# Binder replacements against a bacterial sulfur relay protein

The target is a bacterial TusE/DsrC/DsvC family sulfur relay protein.

Target sequence: MPTISVSNTRINVDDEGYLIDFQSWNETVARALAEREGLGELTKDRMDILQFMRDYYKRFNSFPIVQAVCKNLHQSKDCTYEQFPDPLKAWKVAGLPKPTTEVFALLRHNL

Starting minibinder: LSQQIINFLIAVRALAAPEDDGVPNEFPLMDEDGNLYAFPKTLSLKTRRELRRILRNGFDVQKIADILEEHVPDKDGRKRFAEIMERIAQ

Here is the predicted structure of the unmutated complex.
């Protein structure tokens, strides 16, 4: 089972890299997830995107598409793609649950 | 499919999930300009099963929208929901 160590805490991910404990997420966890996904520094713009996605998920139990994220953060219309060239990595680093196959298909139309 | 309809369908899939715990009391809808609205709603288990059935048999966007509109408790909210759905549906 893949695991990562974060600030004296082991953080468990599933076989595909999704965070197991949704409630354990914080900035330290996010940076560790980003390193595992091969991403660089989590700048403020990147963190704003991740936090918006988590707040959206908590409120609606759903995933926002790029237009909703970027417009609400007052970033460029392609902000998610610009900050995360693979938007699925943004979901993983945000610690959101793995989408179903059908939701995956819908999210990929977003690109 | 437009981004607005994609957003709608993703949100409906969350409402139709088999697990009943933690279902949110709000439904998101994005208008043609990309503005995000939140609509309070109350859905019974029977209504959620009906949504799952519709999703299994295809994506009848208008039928799903009609069901969700009926479950927005606020009169002004139902009107806004219907107006947005009319403009984003094809």
């Amino acid at each position: 089972m893949p695991t990562i160590s974060v600030s004296n805490t082991r953080i468990n991910v599933d076989d595909e890299g999704y965070l197991i404990d949704f409630q354990s997420w914080n900035e330290t966890v996010a940076r560790a997830l980003a390193e595992r996904e091969g991403l660089g520094e989590l700048t403020k713009d990147r963190m704003d995107i991740l936090q918006f996605m988590r707040d959206y998920y908590k409120r609606f139990n759903s995933f926002p598409i790029v237009q909703a994220v970027c417009k609400n953060l007052h970033q460029s219309k392609d902000c998610t793609y610009e900050q995360f060239p693979d938007p699925l990595k943004a979901w993983k680093v945000a610690g959101l649950p793995k989408p179903t196959t059908e939701v995956f298909a819908l999210l990929r139309h977003n690109l | 499919l437009s981004q607005q309809i994609i957003n709608f369908l993703i949100a409906v899939r969350a409402l139709a999930a088999p697990e009943d715990d933690g279902v949110p009391n709000e439904f998101p809808l994005m208008d043609e300009d990309g503005n995000l609205y939140a609509f309070p709603k109350t859905l019974s288990l029977k209504t959620r099963r009906e949504l799952r059935r519709i999703l299994r048999n295809g994506f009848d966007v208008q039928k799903i929208a009609d069901i969700l509109e009926e479950h927005v408790p606020d009169k002004d909210g139902r009107k806004r929901f219907a107006e947005i759905m009319e403009r984003i549906a094809q």

All structures and binding outcomes here are computed predictions, with no measurements behind them.

## Step 1: F59→E

The binder's F59 lies in a loop and has no steady contact with the target. If only replacements that improve binding are worth keeping, does F59→E qualify?

Prediction: It qualifies; modelled binding goes up, and this variant becomes the current lead. E59 makes no lasting contact either, so the contacts do not explain the gain.

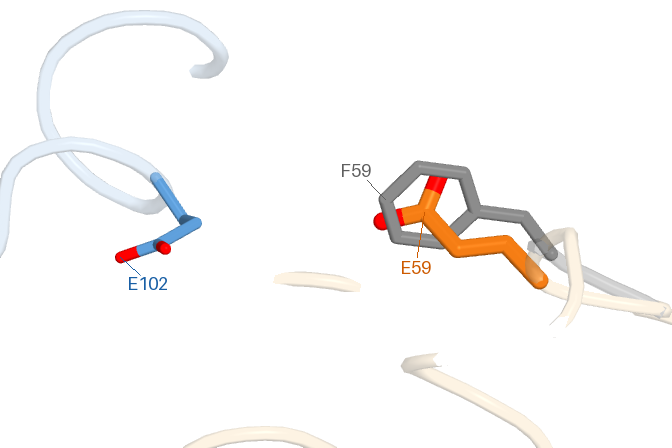
F59→E with target E102, showing the old side chain in gray, the new in orange and the target in blue. Only one of the repeated predictions is pictured each time, with dashes for its possible hydrogen bonds; a bond that most other predictions lack is treated as absent in the text.

## Step 2: N7→Q and R13→H

On binder helix 1, N7 rests against target I65, and R13 against target E102 and V103. Is this pair likely to make the binder stickier?

Prediction: Yes, it is expected to be stickier, and both replacements join the current lead. Q7 keeps I65 and hydrogen-bonds to target Y56, H13 keeps the arginine's partners, and binder I10 gains a backbone hydrogen bond to target S62. Glutamine's extra reach may steady the Y56 bond, which N7 also makes in the starting design, but neither replacement is tested alone.

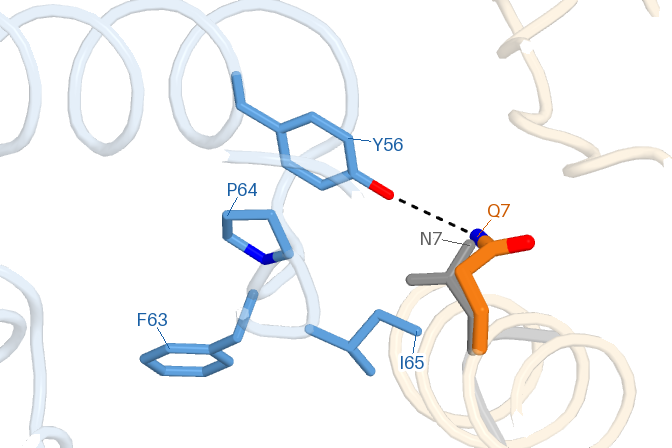
N7→Q with target Y56, F63, P64 and I65.

## Step 3: Q4→Y, I6→V and N35→D

On binder helix 1, Q4 has no steady partner, while I6 touches target L106, H109 and N110. Binder N35, on strand 2, grazes target K71. How is binding affected?

Prediction: Negatively in the model, so the current lead stays. Y4 finds no partner, V6 loses H109, and D35 forms a salt bridge with K71. The new charge pair is not enough to carry the combination, and this step cannot assign the blame.

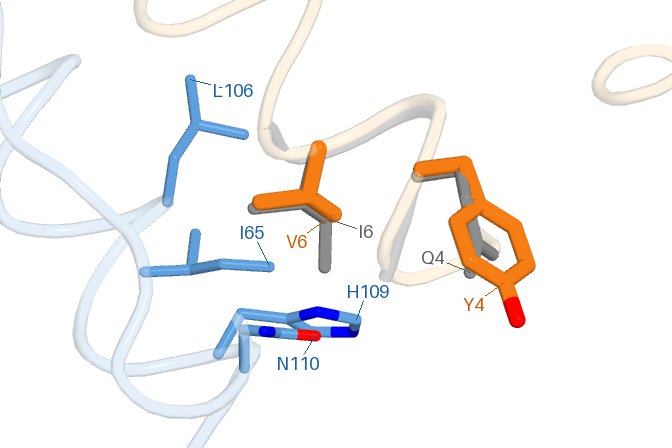
I6→V and Q4→Y with target I65, L106, H109 and N110.

## Step 4: I6→V, I10→V and A11→F

All three sit on binder helix 1. I6 touches target L106, H109 and N110. I10 nestles against target F63, L106 and L107 and makes a backbone hydrogen bond to target S62, which A11 only brushes. Does this set qualify as an improvement?

Prediction: It doesn't; computed binding falls sharply, and the set is dropped. V6 retains only N110. V10 touches target F63, V103 and L107 without the S62 bond, and F11 meets target F60. Neither valine reaches L106, so a thinner hydrophobic contact is a plausible cause, though the bulky phenylalanine could also contribute.

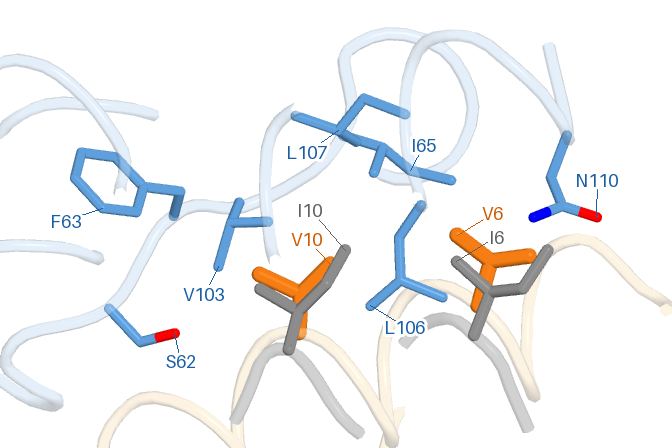
I10→V and I6→V with target S62, F63, I65, V103, L106, L107 and N110.

## Step 5: I6→V and A11→N

In the current lead, I6 still meets target L106, H109 and N110, and A11 skims target S62. Are these replacements likely to tighten binding?

Prediction: No, predicted binding is about unchanged, and neither is kept. V6 gives up H109, while N11 hydrogen-bonds to target Y56 and S62. Binder I10 loses its S62 bond and binder P28 its Y56 contact, so gains and losses may cancel.

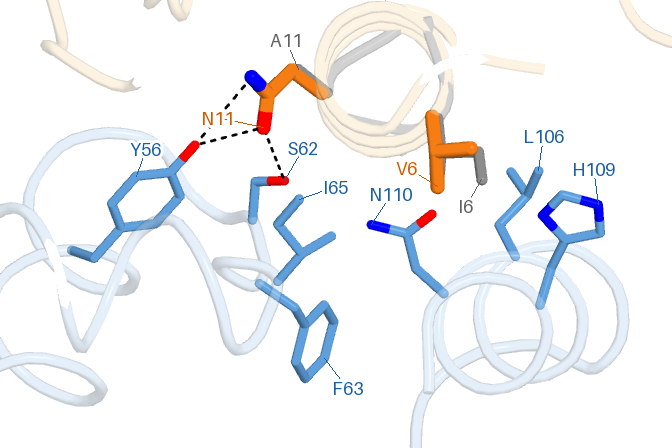
I6→V and A11→N with target Y56, S62, F63, I65, L106, H109 and N110.

## Step 6: I6→K and L36→F

Binder I6 lies against target L106, H109 and N110, and binder L36, on strand 2, against target Y56 and A68. What happens to binding?

Prediction: It is predicted to weaken, and the current lead stands. K6 touches L106 and H109 and hydrogen-bonds to the latter, but leaves N110. F36 keeps Y56 and loses A68. A charge beside a leucine may be costly, or the rigid ring may fit poorly; the effects are not separated.

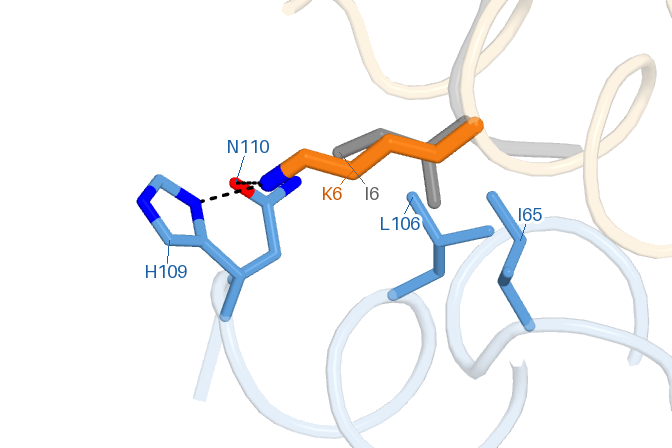
I6→K with target I65, L106, H109 and N110.

## Step 7: I6→V

Here the only change shortens the helix 1 side chain that meets target L106, H109 and N110. Does it earn a place by improving binding?

Prediction: It doesn't; modelled binding is flat, and I6 stays. Valine holds L106 and N110, which suggests that the H109 contact is dispensable. The losses in steps 3 and 4 therefore probably involve the accompanying replacements.

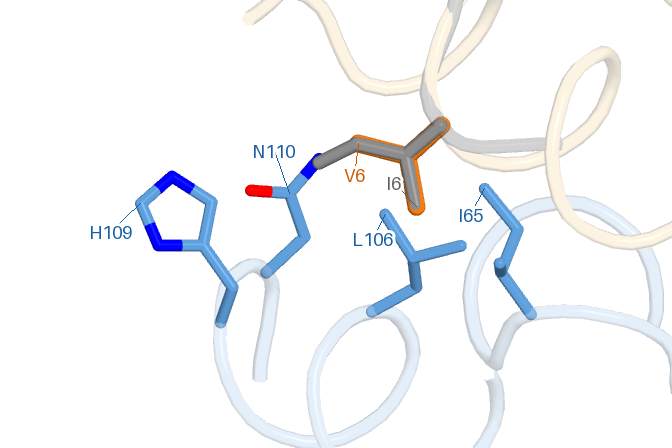
I6→V with target I65, L106, H109 and N110.

## Step 8: Q3→P, A11→N and P18→R

On binder helix 1, Q3 touches target Q67 and A11 grazes target S62. Binder P18, in the following loop, has no steady partner. Is a stickier binder likely?

Prediction: Yes, it is computed to be stickier, and all three enter the current lead. P3 keeps Q67, N11 hydrogen-bonds to target Y56 and S62, and R18 hydrogen-bonds to target N61, while binder I10 loses its S62 bond. Since A11→N brings no gain in step 5, the benefit may depend on arginine's reach or on proline stiffening the start of the helix. Neither is isolated.

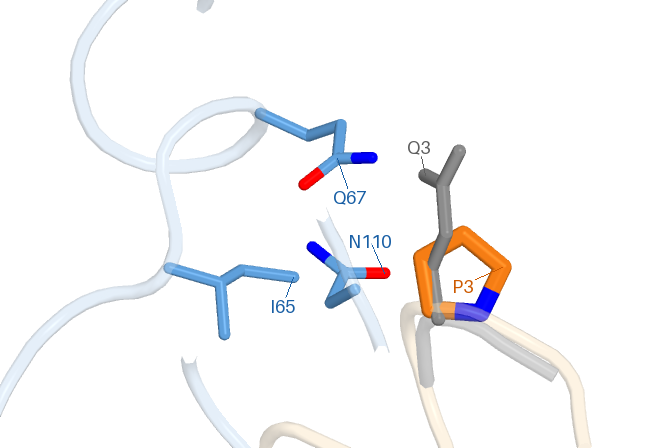
Q3→P with target I65, Q67 and N110.

## Step 9: Y37→H and I88→L

Binder Y37, on strand 2, and I88, on helix 4, both lack a lasting target contact. How does binding respond?

Prediction: Hardly at all in the model, and the pair is set aside. H37 and L88 also stay out of the interface, which probably explains the lack of effect.

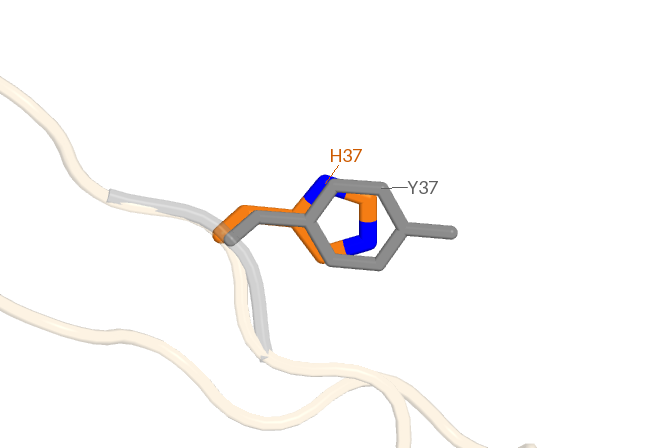
Y37→H, with no target residue near enough to draw.

## Step 10: Y37→H

The same strand 2 tyrosine, with no steady target partner, is now replaced alone. Does that qualify as a binding improvement?

Prediction: It doesn't; predicted binding is level, and Y37 remains. Histidine gains no contact. This makes it unlikely that step 9 hides opposing effects.

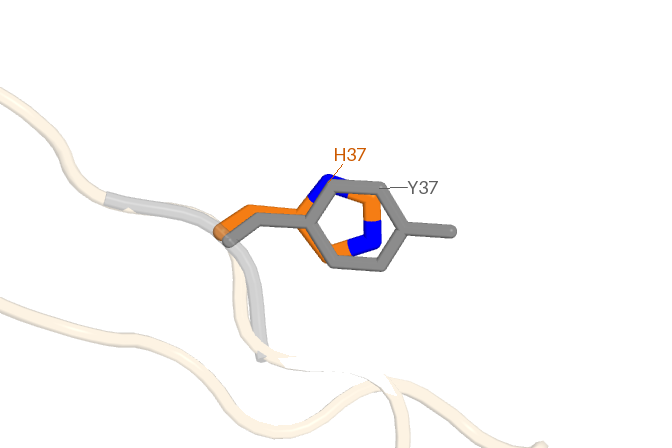
Y37→H, with no target residue in drawing range.

## Step 11: L45→A

Binder L45 sits on helix 2 without any persistent target contact. Is trimming it likely to strengthen binding?

Prediction: No, binding is expected to stay about the same, and the current lead is retained. A45 finds no partner either, so the interface seems not to need a large side chain here.

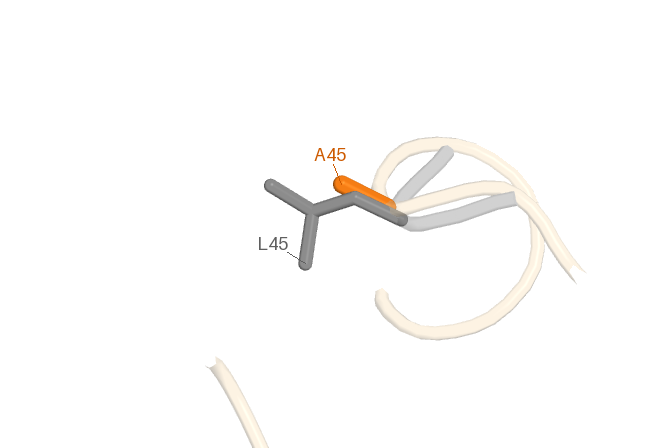
L45→A, with no target residue close enough to show.

## Step 12: P3→N, A14→T and G34→S

On binder helix 1, P3 touches target Q67 and A14 touches target S62. Binder G34, on strand 2, makes a backbone hydrogen bond to target N72. How is binding affected?

Prediction: Negatively, as computed, so none is adopted. N3 keeps Q67 and adds target I65 and a hydrogen bond to target N110, while T14 stays on S62. S34 trades the N72 bond for contact with target K71, to which binder D33 gains a backbone hydrogen bond. Glycine may allow a backbone shape that serine disfavors, but losing proline or placing branched threonine in a helix could also matter.

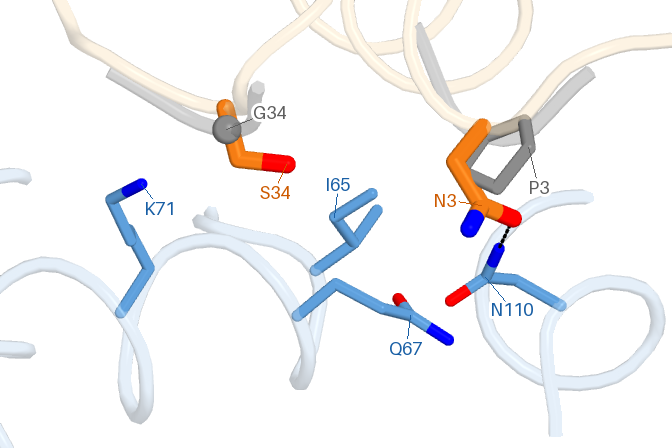
P3→N and G34→S with target I65, Q67, K71 and N110.

## Step 13: I6→V, N35→D and L45→A

In the current lead, I6 touches target L106 and N110, N35 brushes target K71, and L45 has no steady partner. If only gains count, does this set qualify?

Prediction: It doesn't; computed binding is flat, and the set is left behind. V6 keeps both partners, D35 forms a salt bridge with K71, and A45 stays uninvolved. The bridge again yields no evident benefit, perhaps because water competes well for surface charges.

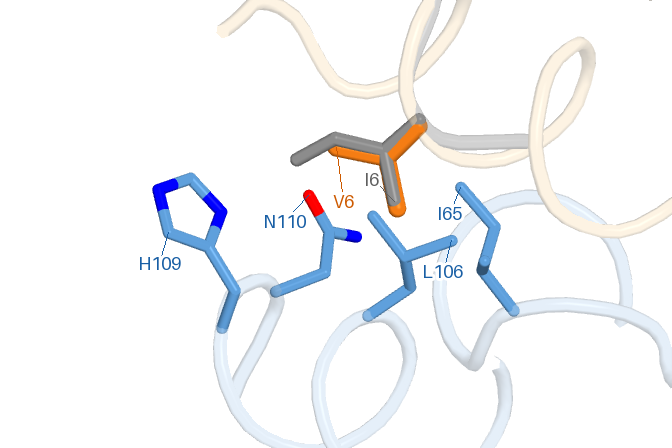
I6→V with target I65, L106, H109 and N110.

## Step 14: E50→R and P73→D

Neither binder E50, on helix 2, nor binder P73, in a loop, steadily contacts the target. Are these charge changes likely to make the binder stickier?

Prediction: No, modelled affinity is essentially unchanged, and neither is carried forward. R50 and D73 pick up no partners, so their charges are probably too remote to matter.

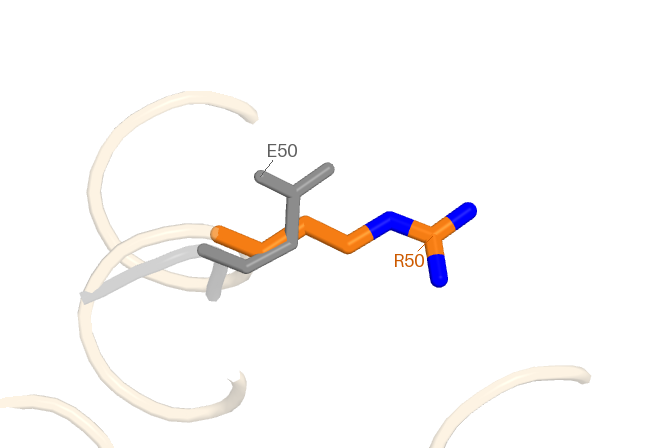
E50→R, with no target residue near enough to draw.

## Step 15: Q4→Y and P73→D

Binder Q4, on helix 1, and the loop residue P73 both lack steady target partners. What does replacing them do to binding?

Prediction: It lowers predicted binding, so the current lead holds. Neither new residue engages the target, yet binder R18 loses its hydrogen bond to target N61. Suspicion falls on Q4→Y, which also appears in step 3, whereas P73→D is tolerated in step 14. Any effect appears indirect, and the tyrosine is never tested alone.

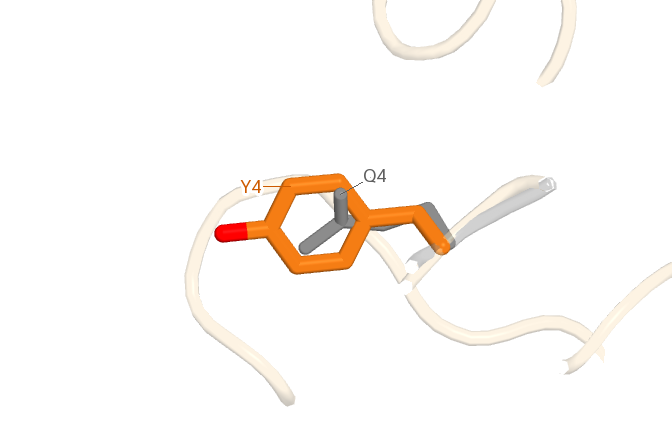
Q4→Y, with no target residue in drawing range.

## Step 16: I6→V

This helix 1 replacement returns alone, now in a binder whose I6 touches only target L106 and N110. Does it qualify as a gain here?

Prediction: It doesn't; predicted binding is flat, and I6 is retained. Valine preserves both contacts, so either branched hydrophobic residue seems adequate.

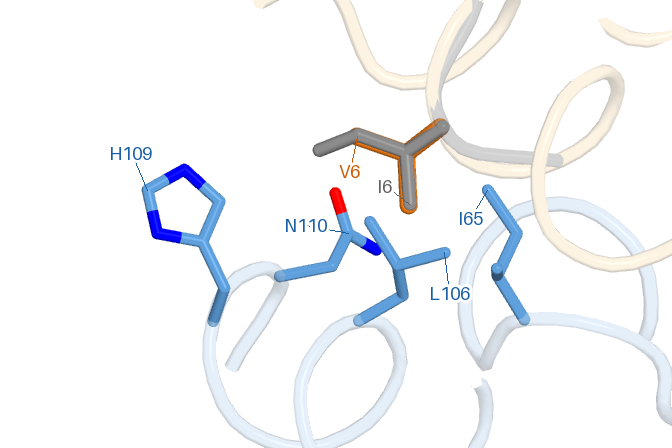
I6→V with target I65, L106, H109 and N110.

## Step 17: Q7→V and H13→F

On binder helix 1, Q7 hydrogen-bonds to target Y56 and to the backbone of target F63 and I65, while lying against P64 and I65. Binder H13 touches target E102. Is this pair likely to make the binder stickier?

Prediction: No, it is expected to be far less sticky, and the pair is rejected. V7 retains only its packing against I65. F13 touches target E102 and L106, and binder L36 gains target A68. Valine's side chain cannot reproduce glutamine's hydrogen bonds, the likeliest cause, although phenylalanine beside acidic E102 may add to the cost.

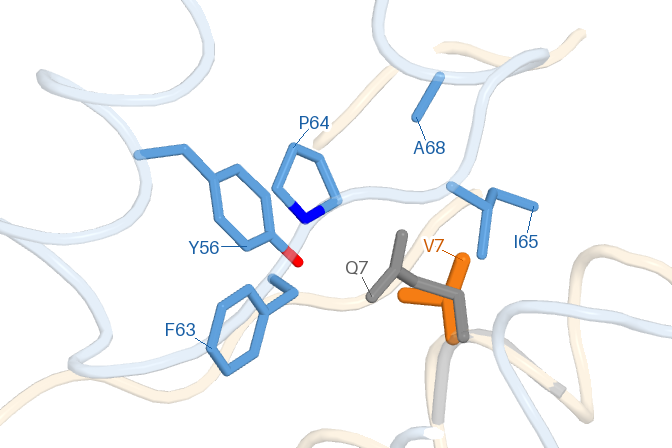
Q7→V with target Y56, F63, P64, I65 and A68.

## The resulting design and what the target wants

The best design carries Q3→P, N7→Q, A11→N, R13→H, P18→R and F59→E. It is predicted to bind far better than the start, with a confidently modelled interface.

Final sequence: LSPQIIQFLINVHALAAREDDGVPNEFPLMDEDGNLYAFPKTLSLKTRRELRRILRNGEDVQKIADILEEHVPDKDGRKRFAEIMERIAQ

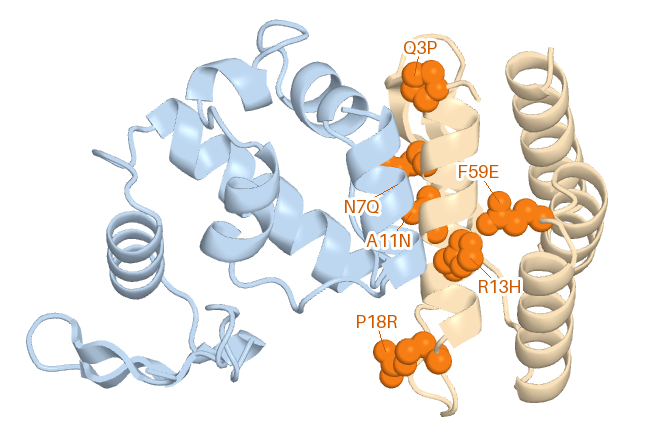
The final complex, with the target pale blue, the binder pale orange and side chains that differ from the start as orange spheres.

The predictions favor a first helix that combines hydrophobic and polar contacts. Binder I10 covers target F63, L106 and L107, supported by isoleucine or valine at position 6. Glutamine at 7 bonds to target Y56 and the nearby backbone. Binder P3, N11, H13 and R18 meet target Q67, Y56 and S62, E102, and N61 respectively, though each is favored only as part of a combination.

Beyond the helix, binder P24, P28 and A38 offer small nonpolar surfaces to target F60, and binder E26 pairs with target R59. Binder M30 covers target I65 and A68. These positions are never varied, so their roles rest on the modelled structure alone.

The predictions disfavor combinations that remove the amide at binder position 7, shorten 6 and 10 together while enlarging 11, pair lysine at 6 with phenylalanine at 36, put tyrosine at 4, or replace P3, A14 and G34 together. They show no reward for a salt bridge to target K71, and most replacements outside the interface bring no gain, F59→E being the unexplained exception.